# Antibody Fv mutations against a DUF4911 domain-containing protein

The target is a bacterial DUF4911 domain-containing protein.

Target sequence: MSETTATDQLRPIFLKLPPDNIVQLKFTLESYEGLGILRTLDSDTGEVVILALEDTLADVESLLESIKGELGMRKIEAPESLEGDWLLMGM

Starting Fv, with heavy and light chains each numbered sequentially: VH: QVQLQQSAAELARPGASVKMSCKASGYNFTTRLMHWIKQRPGQGLEWIGYILAIFGDAEYNQKFRDKTTLTADKSSSTAYMQLSSLTSEDSAVYYCARLPVEDGQESYWGQGTLVTVSA VL: QAVVTQESALTTSPGETVTLTCRSSTGAVTTSNYANWVQEKPDHLFTGLIGGTSNRLPGVPARFSGSLIGDKAALTITGAQTEDEAIYFCALHGLFTTVFGGGTKLTVL

In silico complex, binder last:
Amino acid sequence: MSETTATDQLRPIFLKLPPDNIVQLKFTLESYEGLGILRTLDSDTGEVVILALEDTLADVESLLESIKGELGMRKIEAPESLEGDWLLMGM
Amino acid sequence: QVQLQQSAAELARPGASVKMSCKASGYNFTTRLMHWIKQRPGQGLEWIGYILAIFGDAEYNQKFRDKTTLTADKSSSTAYMQLSSLTSEDSAVYYCARLPVEDGQESYWGQGTLVTVSA
Amino acid sequence: QAVVTQESALTTSPGETVTLTCRSSTGAVTTSNYANWVQEKPDHLFTGLIGGTSNRLPGVPARFSGSLIGDKAALTITGAQTEDEAIYFCALHGLFTTVFGGGTKLTVL
């Protein structure tokens, strides 16, 4: 991947966790400036996506692995349709 | 109704590269993970990695990161795996598969692509 | 990184109940690992049996059930049949990786 293109591309990480833990995940992610942005896909089911830059992806993955048990997180697939989420559709 | 159709067996020399394909039908290929799995004769299964076609994102087992490249073509619903710098240790059957990661998902396996590396 | 360990072989008889286990080197298996069980029969015929610890996949006979027993994922075959002779793999999903166990060869005599 090119230096310029690769460092600008967002990598989505799709997760599911108990809805009550979404706020803690968001605050934890935001306490590490520049790591990524959390977007809630379905607040009732606890489905979220974390948008990470390619050059910070390893740090985001390490953070998520370190807290996955505390927050009850697991990996999920992308939604069947991304309609209505222009940021994800632009990726 | 879901089908994963893999490309034909490959015979290659040490040091070469091969690229195999897995054509998916019967489900939304672009939003789902496609896993790749290696099985050497008489041995168990080794997970190689997966690709998420809509974003072209791949995750790799570290053992295979320098050996494999996973790509996808959304328009043809086809996933690809390239093996590089082949050695006899790469002789195996390679599978593409859908593995459930969420409730309501099913499991589907391709028929396998045999790769034989011989001098 | 993680190692997933299964019994190498088990023997049972038709009509008996047998339980296969799946242990992770990184700790207890939980529902977050979304354990899969997969059956391999001759000529590389793979059939998924269980997803998400206990969710029997469509078309899978009711004699197959999945659970957590202590720190392990488990596959129980209640009333084994001769056609159940196969190799059974578990797979544990992490956030960014999947790890297969070494497989259990089940013999039904």

All structures and changes in binding described here are computed predictions, and none has been checked by experiment.

## 1. Heavy V101Y and light F96M

In the starting design, the first baseline, heavy V101 in CDR-H3 rests against target E77. Light F96 in CDR-L3 covers target I13, E61, L64 and E65. The predicted effect is strongly negative. The mutant cannot be placed on the target with confidence, so there are no new contacts to show which mutation is responsible.

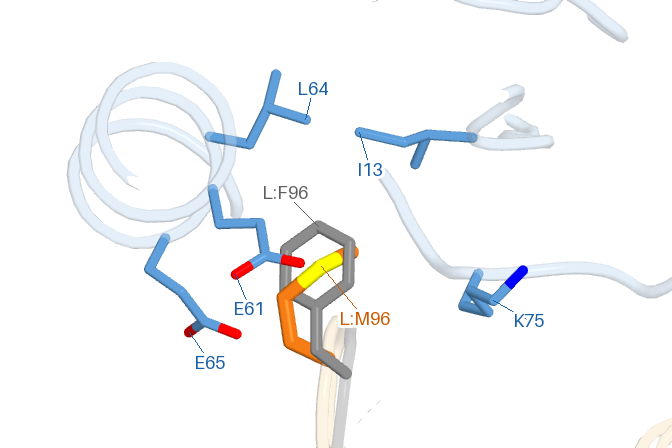
Light F96M near target I13, E61, L64 and E65, with the old side chain gray, the new one orange and target residues blue. Throughout, dashed lines are the polar contacts of just the one model drawn; the text goes by what most predictions agree on, which may be fewer bonds.

## 2. Heavy D57Q and light F96H

Heavy D57 in CDR-H2 forms a salt bridge with target R11, and light F96 lies on the patch around target I13 and L64. Again the predicted effect is strongly negative, and no reliable pose emerges. Removing a charge pair and making the ring more polar could both contribute.

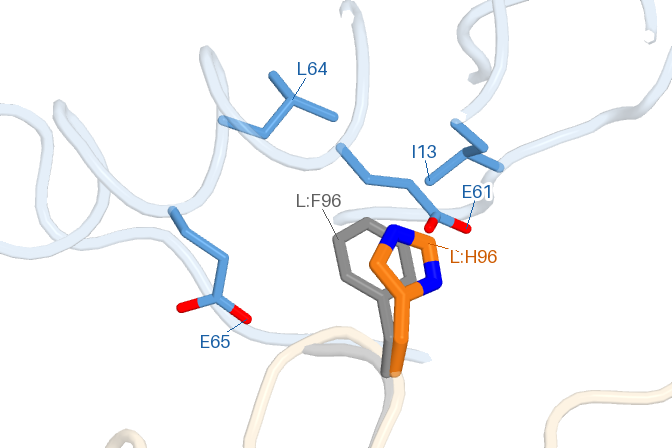
Light F96H laid onto the baseline pose, beside target I13, E61, L64 and E65.

## 3. Heavy R32H and heavy L33M

In CDR-H1, heavy R32 forms salt bridges with target E77 and E80 and hydrogen-bonds to the A78 backbone. Heavy L33 touches target E77 and binds it through a backbone hydrogen bond. The predicted effect is positive, and this mutant becomes the baseline.

Histidine holds both glutamates through hydrogen bonds. Methionine keeps the leucine's contacts and also reaches target K75, as light F96 now does. The longer, flexible side chain may fit this strand better, though neither mutation is tested alone.

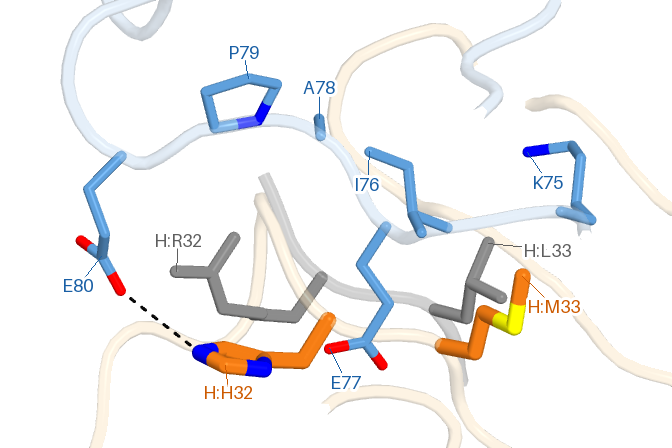
Heavy R32H and L33M along the target stretch from K75 to E80.

## 4. Heavy H32R and heavy D57F

Heavy H32, hydrogen-bonded to target E77 and E80, reverts to arginine, while heavy D57, paired with target R11, becomes phenylalanine. Together they have a positive predicted effect, giving a new baseline that carries heavy M33 and F57.

Arginine restores its salt bridges and its bond to the target A78 backbone. The phenyl ring lies against target R11, plausibly because aromatic faces suit arginine's flat, charged group. New hydrogen bonds join the heavy A58 backbone to target R11 and heavy Y50 to target K75. Either mutation may supply the gain.

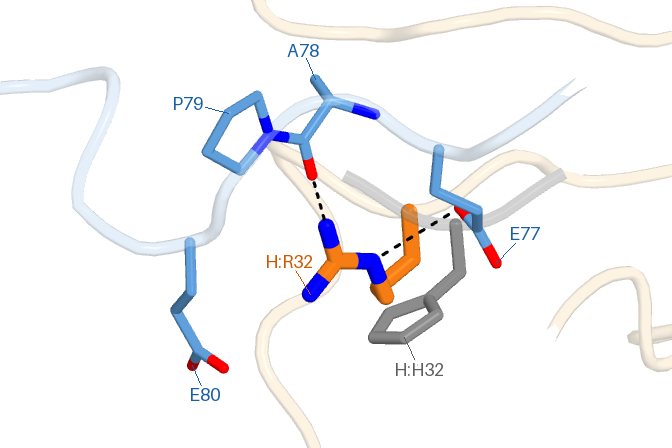
Heavy H32R beside target E77, A78, P79 and E80.

## 5. Heavy F55N and heavy A58D

Heavy F55 in CDR-H2 sits among target P12, F14, L82 and M91, and the heavy A58 backbone bonds to target R11. This pair has a strongly negative predicted effect. Aspartate keeps the backbone bond and adds a salt bridge to R11, but asparagine makes no lasting contact. Uncovering the hydrophobic patch probably costs more than the new charge pair returns.

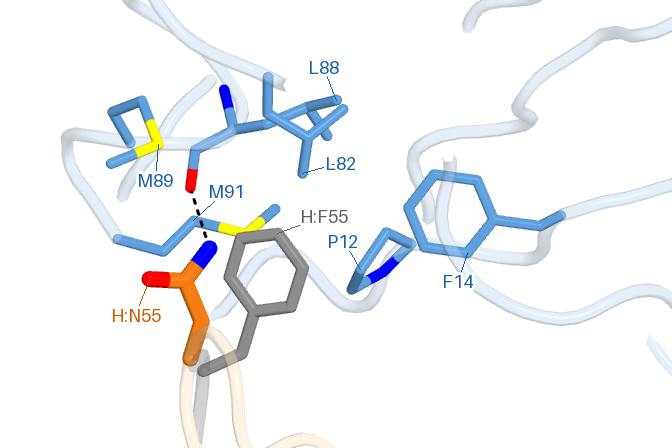
Heavy F55N with target P12, F14, L82 and M91.

## 6. Heavy V101P and heavy Q105K

Heavy V101 lies against target I76 and E77, while heavy Q105 only grazes E77. The predicted effect is negative by a wide margin. Proline scarcely reaches E77 and lysine finds no stable partner, although heavy D103 gains a salt bridge to target R74. Lost valine packing, perhaps with a loop reshaped by proline, is a likely cause.

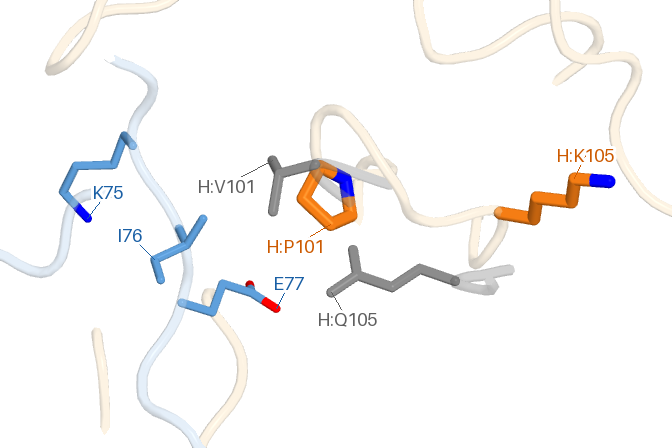
Heavy V101P and Q105K near target K75, I76 and E77.

## 7. Light T31Y and light F96R

Light T31 in CDR-L1 brushes target R74, and light F96 covers target I13, E61, L64 and E65. The mutant's predicted effect is strongly negative. Tyrosine stays as peripheral as threonine. Arginine touches target L57 and forms a salt bridge with E61 but leaves I13 and L64, suggesting that a charge pair cannot replace nonpolar packing here.

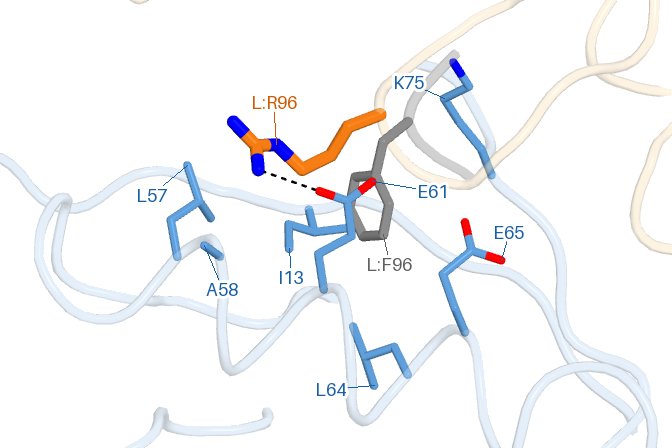
Light F96R among target I13, L57, E61, L64 and E65.

## 8. Heavy R32Y and heavy F57R

Heavy R32 pairs with target E77 and E80, and heavy F57 leans on target R11. A large negative effect is predicted, and the Fv docks differently. Tyrosine ends up just brushing target K26, while the new arginine meets target Q9, L10 and the D8 backbone. Lost salt bridges and a positive charge facing R11 could each destabilize the earlier pose.

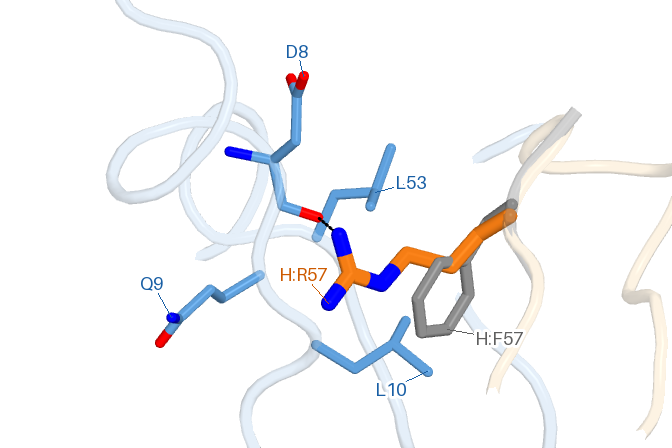
Heavy F57R near target D8, Q9 and L10, with the baseline Fv laid onto the new pose.

## 9. Heavy F55H and heavy E59D

Heavy F55 contacts target P12, F14, L82 and M91, and heavy E59 sits near the like charge of target E61. The predicted effect is about neutral, so the baseline stays. Histidine retains only P12. Aspartate remains near E61 but gains a salt bridge to target R11, and heavy T31 picks up target A78. These gains may offset the reduced packing.

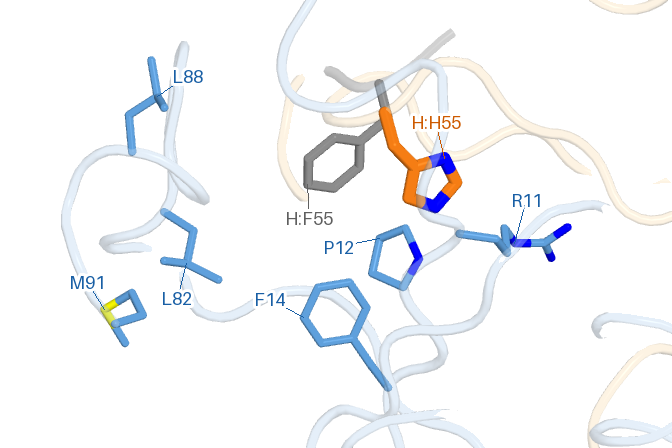
Heavy F55H with target P12, F14, L82 and M91.

## 10. Heavy Y50R and light F96L

Heavy Y50 in CDR-H2 hydrogen-bonds to target K75, while light F96 spans target I13 and the helix from E61 to E65. Here the predicted effect is strongly negative. Arginine puts a like charge beside K75, and leucine keeps only the E61 contact. Repulsion and poorer coverage by the smaller side chain are both plausible causes.

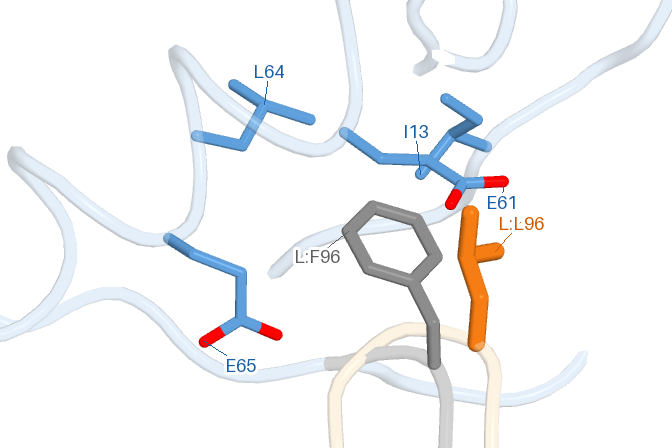
Light F96L beside target I13, E61, L64 and E65.

## 11. Heavy N28I and heavy E102D

Heavy N28 lightly touches target E80 and E83. Heavy E102 rests on target I76 and bonds to the E77 backbone, close to the like charge of E47. The predicted effect is large and negative. Isoleucine settles against E80, but aspartate loses the glutamate's contacts and only grazes target R74. It appears too short to do the same job, despite its equal charge.

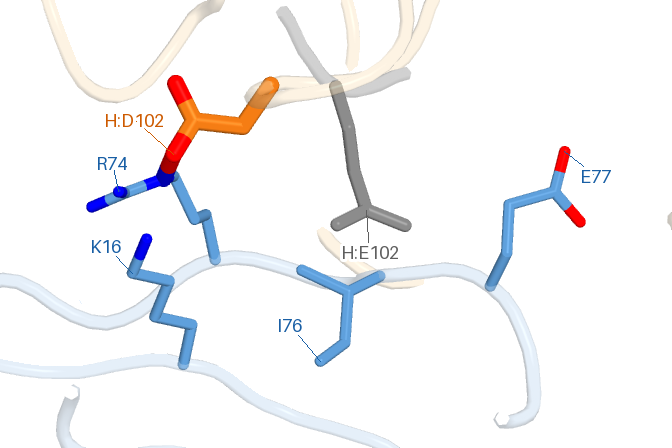
Heavy E102D near target R74, I76 and E77.

## 12. Heavy M33S and heavy R98Y

Heavy M33 lies across target K75 and E77, and heavy R98 in CDR-H3 has only marginal contact with E77. The predicted effect is negative. Serine adds a hydrogen bond to E77 but gives up methionine's packing, while tyrosine stays marginal. Heavy R32 also loses its salt bridge to E77, so a looser hold on this strand may explain the decline.

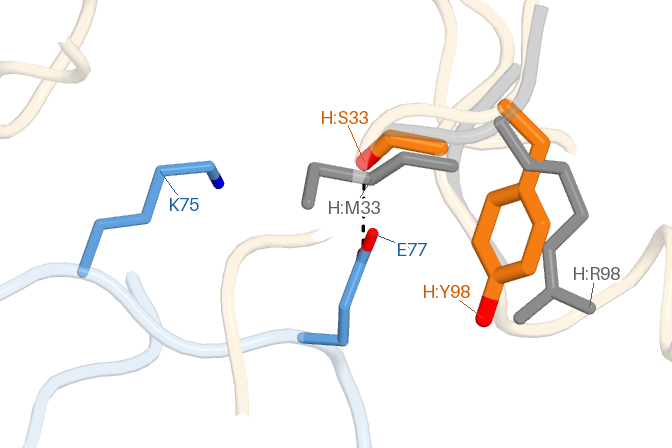
Heavy M33S and R98Y beside target K75 and E77.

## 13. Heavy E59F and light L95W

Heavy E59 is near target E61, and light L95 in CDR-L3 nestles among target L64, E65, K68, M73 and R74. The pair's predicted effect is negative. Phenylalanine reaches target R11 and L57, and tryptophan extends to target L15, E61 and K75. The hydrogen bonds from heavy Y50 and A58 disappear. The bulky rings may displace their neighbors, but the contacts do not clearly explain the result.

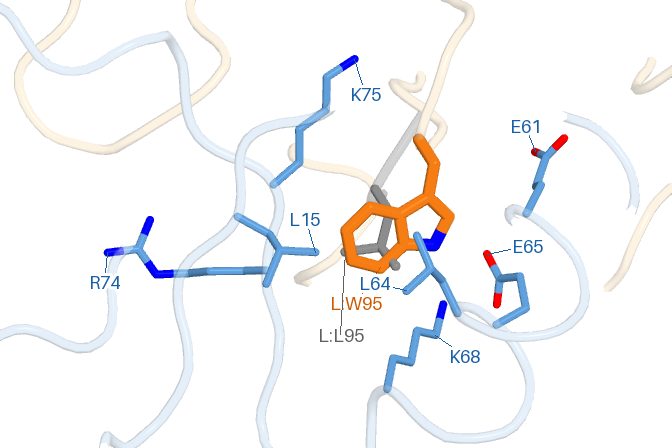
Light L95W among target L15, E61, L64, K68, R74 and K75.

## 14. Heavy Y50Q and light L95I

Heavy Y50 bonds to target K75, and light L95 sits between the target's L64 helix and M73 and R74. Essentially no effect is predicted, and the baseline is kept. Glutamine preserves the K75 bond, and isoleucine occupies much the same site as leucine, though light F96 shifts from target L64 and E65 toward L57. Both replacements seem to preserve the chemistry that matters.

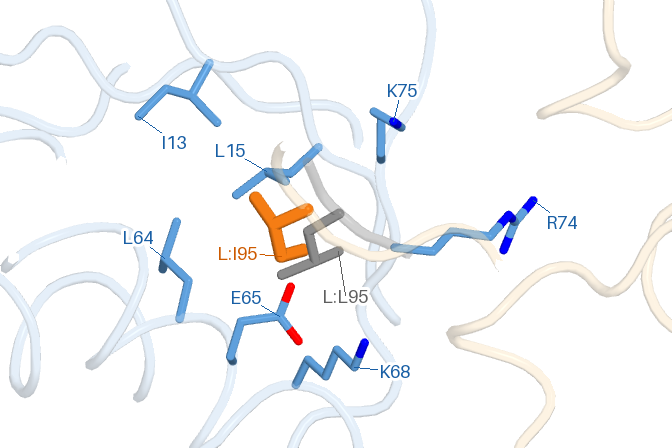
Light L95I among target L15, L64, E65, K68 and R74.

## 15. Heavy F55Y and light F96E

Heavy F55 covers target P12, F14, L82 and M91, and light F96 covers target I13, E61, L64 and E65. The predicted effect is strongly negative. Tyrosine keeps P12 and F14 but trades the rest for a bond to the target L88 backbone. Glutamate pairs with target K75, yet leaves L64 and E65 and sits against the like charge of E61. Added polarity probably suits these patches poorly.

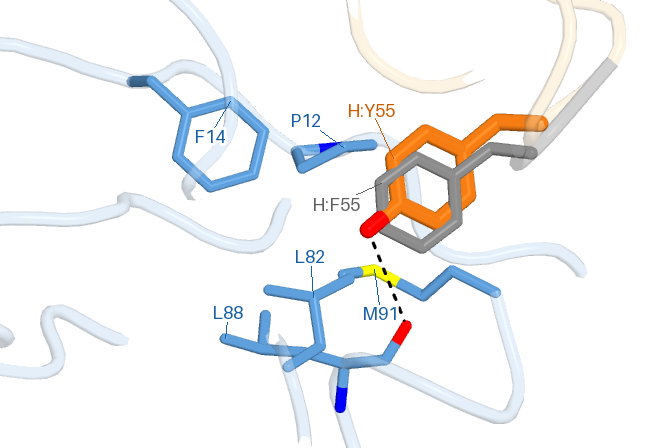
Heavy F55Y with target P12, F14, L82, L88 and M91.

## 16. Heavy M33E and heavy F57D

Heavy M33 contacts target K75 and E77, and heavy F57 contacts target R11. These mutations give a strongly negative predicted effect. Glutamate forms a salt bridge with K75 but lies near E77, while aspartate pairs with R11 but lies near target E54. The heavy A58 backbone bond is also lost. Repulsion from neighboring target acids may outweigh the new pairs.

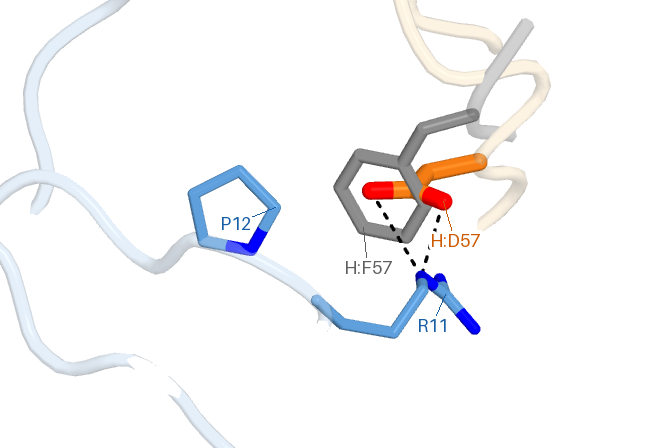
Heavy F57D beside target R11 and P12.

## 17. Heavy R32H and heavy I54V

Heavy R32 engages target E77, A78 and E80, and heavy I54 in CDR-H2 touches target L82. The predicted effect is strongly negative, with an altered pose. Histidine has no persistent contact, and valine just reaches target G34. Because histidine is tolerated in mutant 3, the cause may be the smaller valine or the combination with heavy F57.

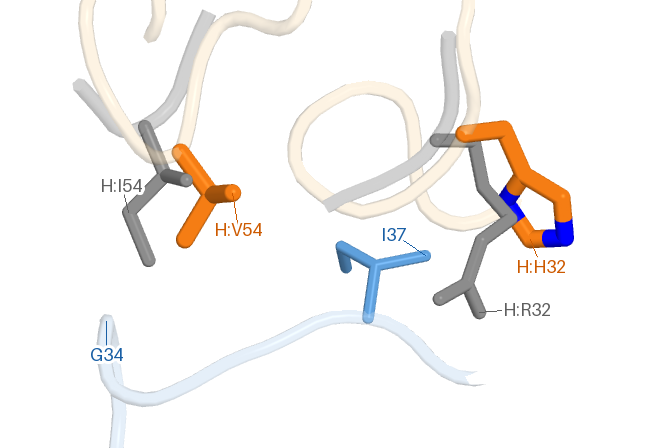
Heavy R32H and I54V with target G34 and I37, the baseline Fv laid onto the new pose.

## 18. Heavy R32H and heavy G56D

Heavy R32 holds target E77 and E80, whereas heavy G56 in CDR-H2 has no regular target partner. A strongly negative effect is predicted. The pose changes, and neither new residue keeps contact with the target. Losing arginine may matter more in this baseline than in mutant 3, or replacing glycine may strain the loop.

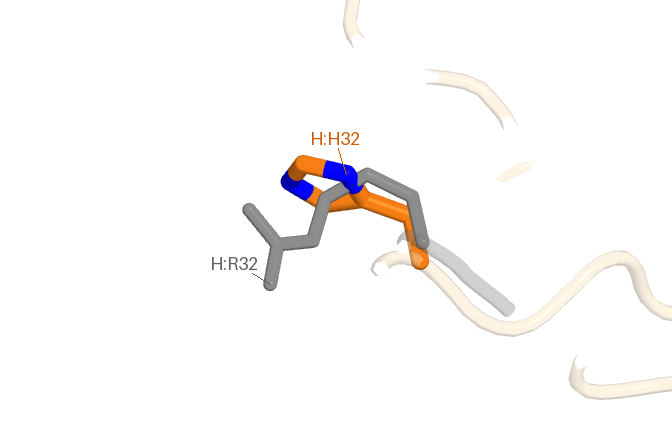
Heavy R32H with the baseline Fv laid onto the new pose and no target residue near enough to draw.

## The resulting design and what the predictions favor

Mutant 4 is the best design overall. It differs from the start by heavy L33M and D57F, is predicted to bind far better, and has a confidently modelled interface.

Final Fv: VH: QVQLQQSAAELARPGASVKMSCKASGYNFTTRMMHWIKQRPGQGLEWIGYILAIFGFAEYNQKFRDKTTLTADKSSSTAYMQLSSLTSEDSAVYYCARLPVEDGQESYWGQGTLVTVSA VL: QAVVTQESALTTSPGETVTLTCRSSTGAVTTSNYANWVQEKPDHLFTGLIGGTSNRLPGVPARFSGSLIGDKAALTITGAQTEDEAIYFCALHGLFTTVFGGGTKLTVL

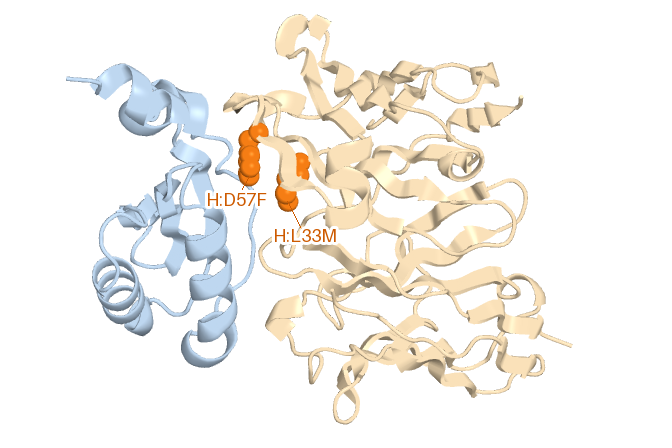
The final complex, with the target pale blue, the Fv pale orange and the heavy L33M and D57F side chains as orange spheres.

Every mutant changes two positions, so single-residue preferences are inferences. Along target K75 to E80, the predictions favor arginine at heavy 32 to meet the glutamates and flexible, nonpolar methionine at heavy 33. Valine at heavy 101 and a full-length glutamate at heavy 102 support the same stretch. Heavy 50 suits an uncharged hydrogen-bonding partner for target K75, such as tyrosine or glutamine.

Elsewhere they favor nonpolar packing. Heavy I54 and F55 cover the patch around target F14 and L82, heavy F57 lies against target R11, and light F96 covers target I13 and L64, with leucine or isoleucine beside it at light 95. Histidine at heavy 55 is tolerated alongside heavy E59D, but every mutant that replaces light F96 fares far worse.

The predictions argue against trading this packing for salt bridges, placing charges beside like charges on the target, and shortening side chains that reach the K75 to E77 strand. Adding bulk at heavy 59 and light 95 together is also disfavored, even though it creates more contacts.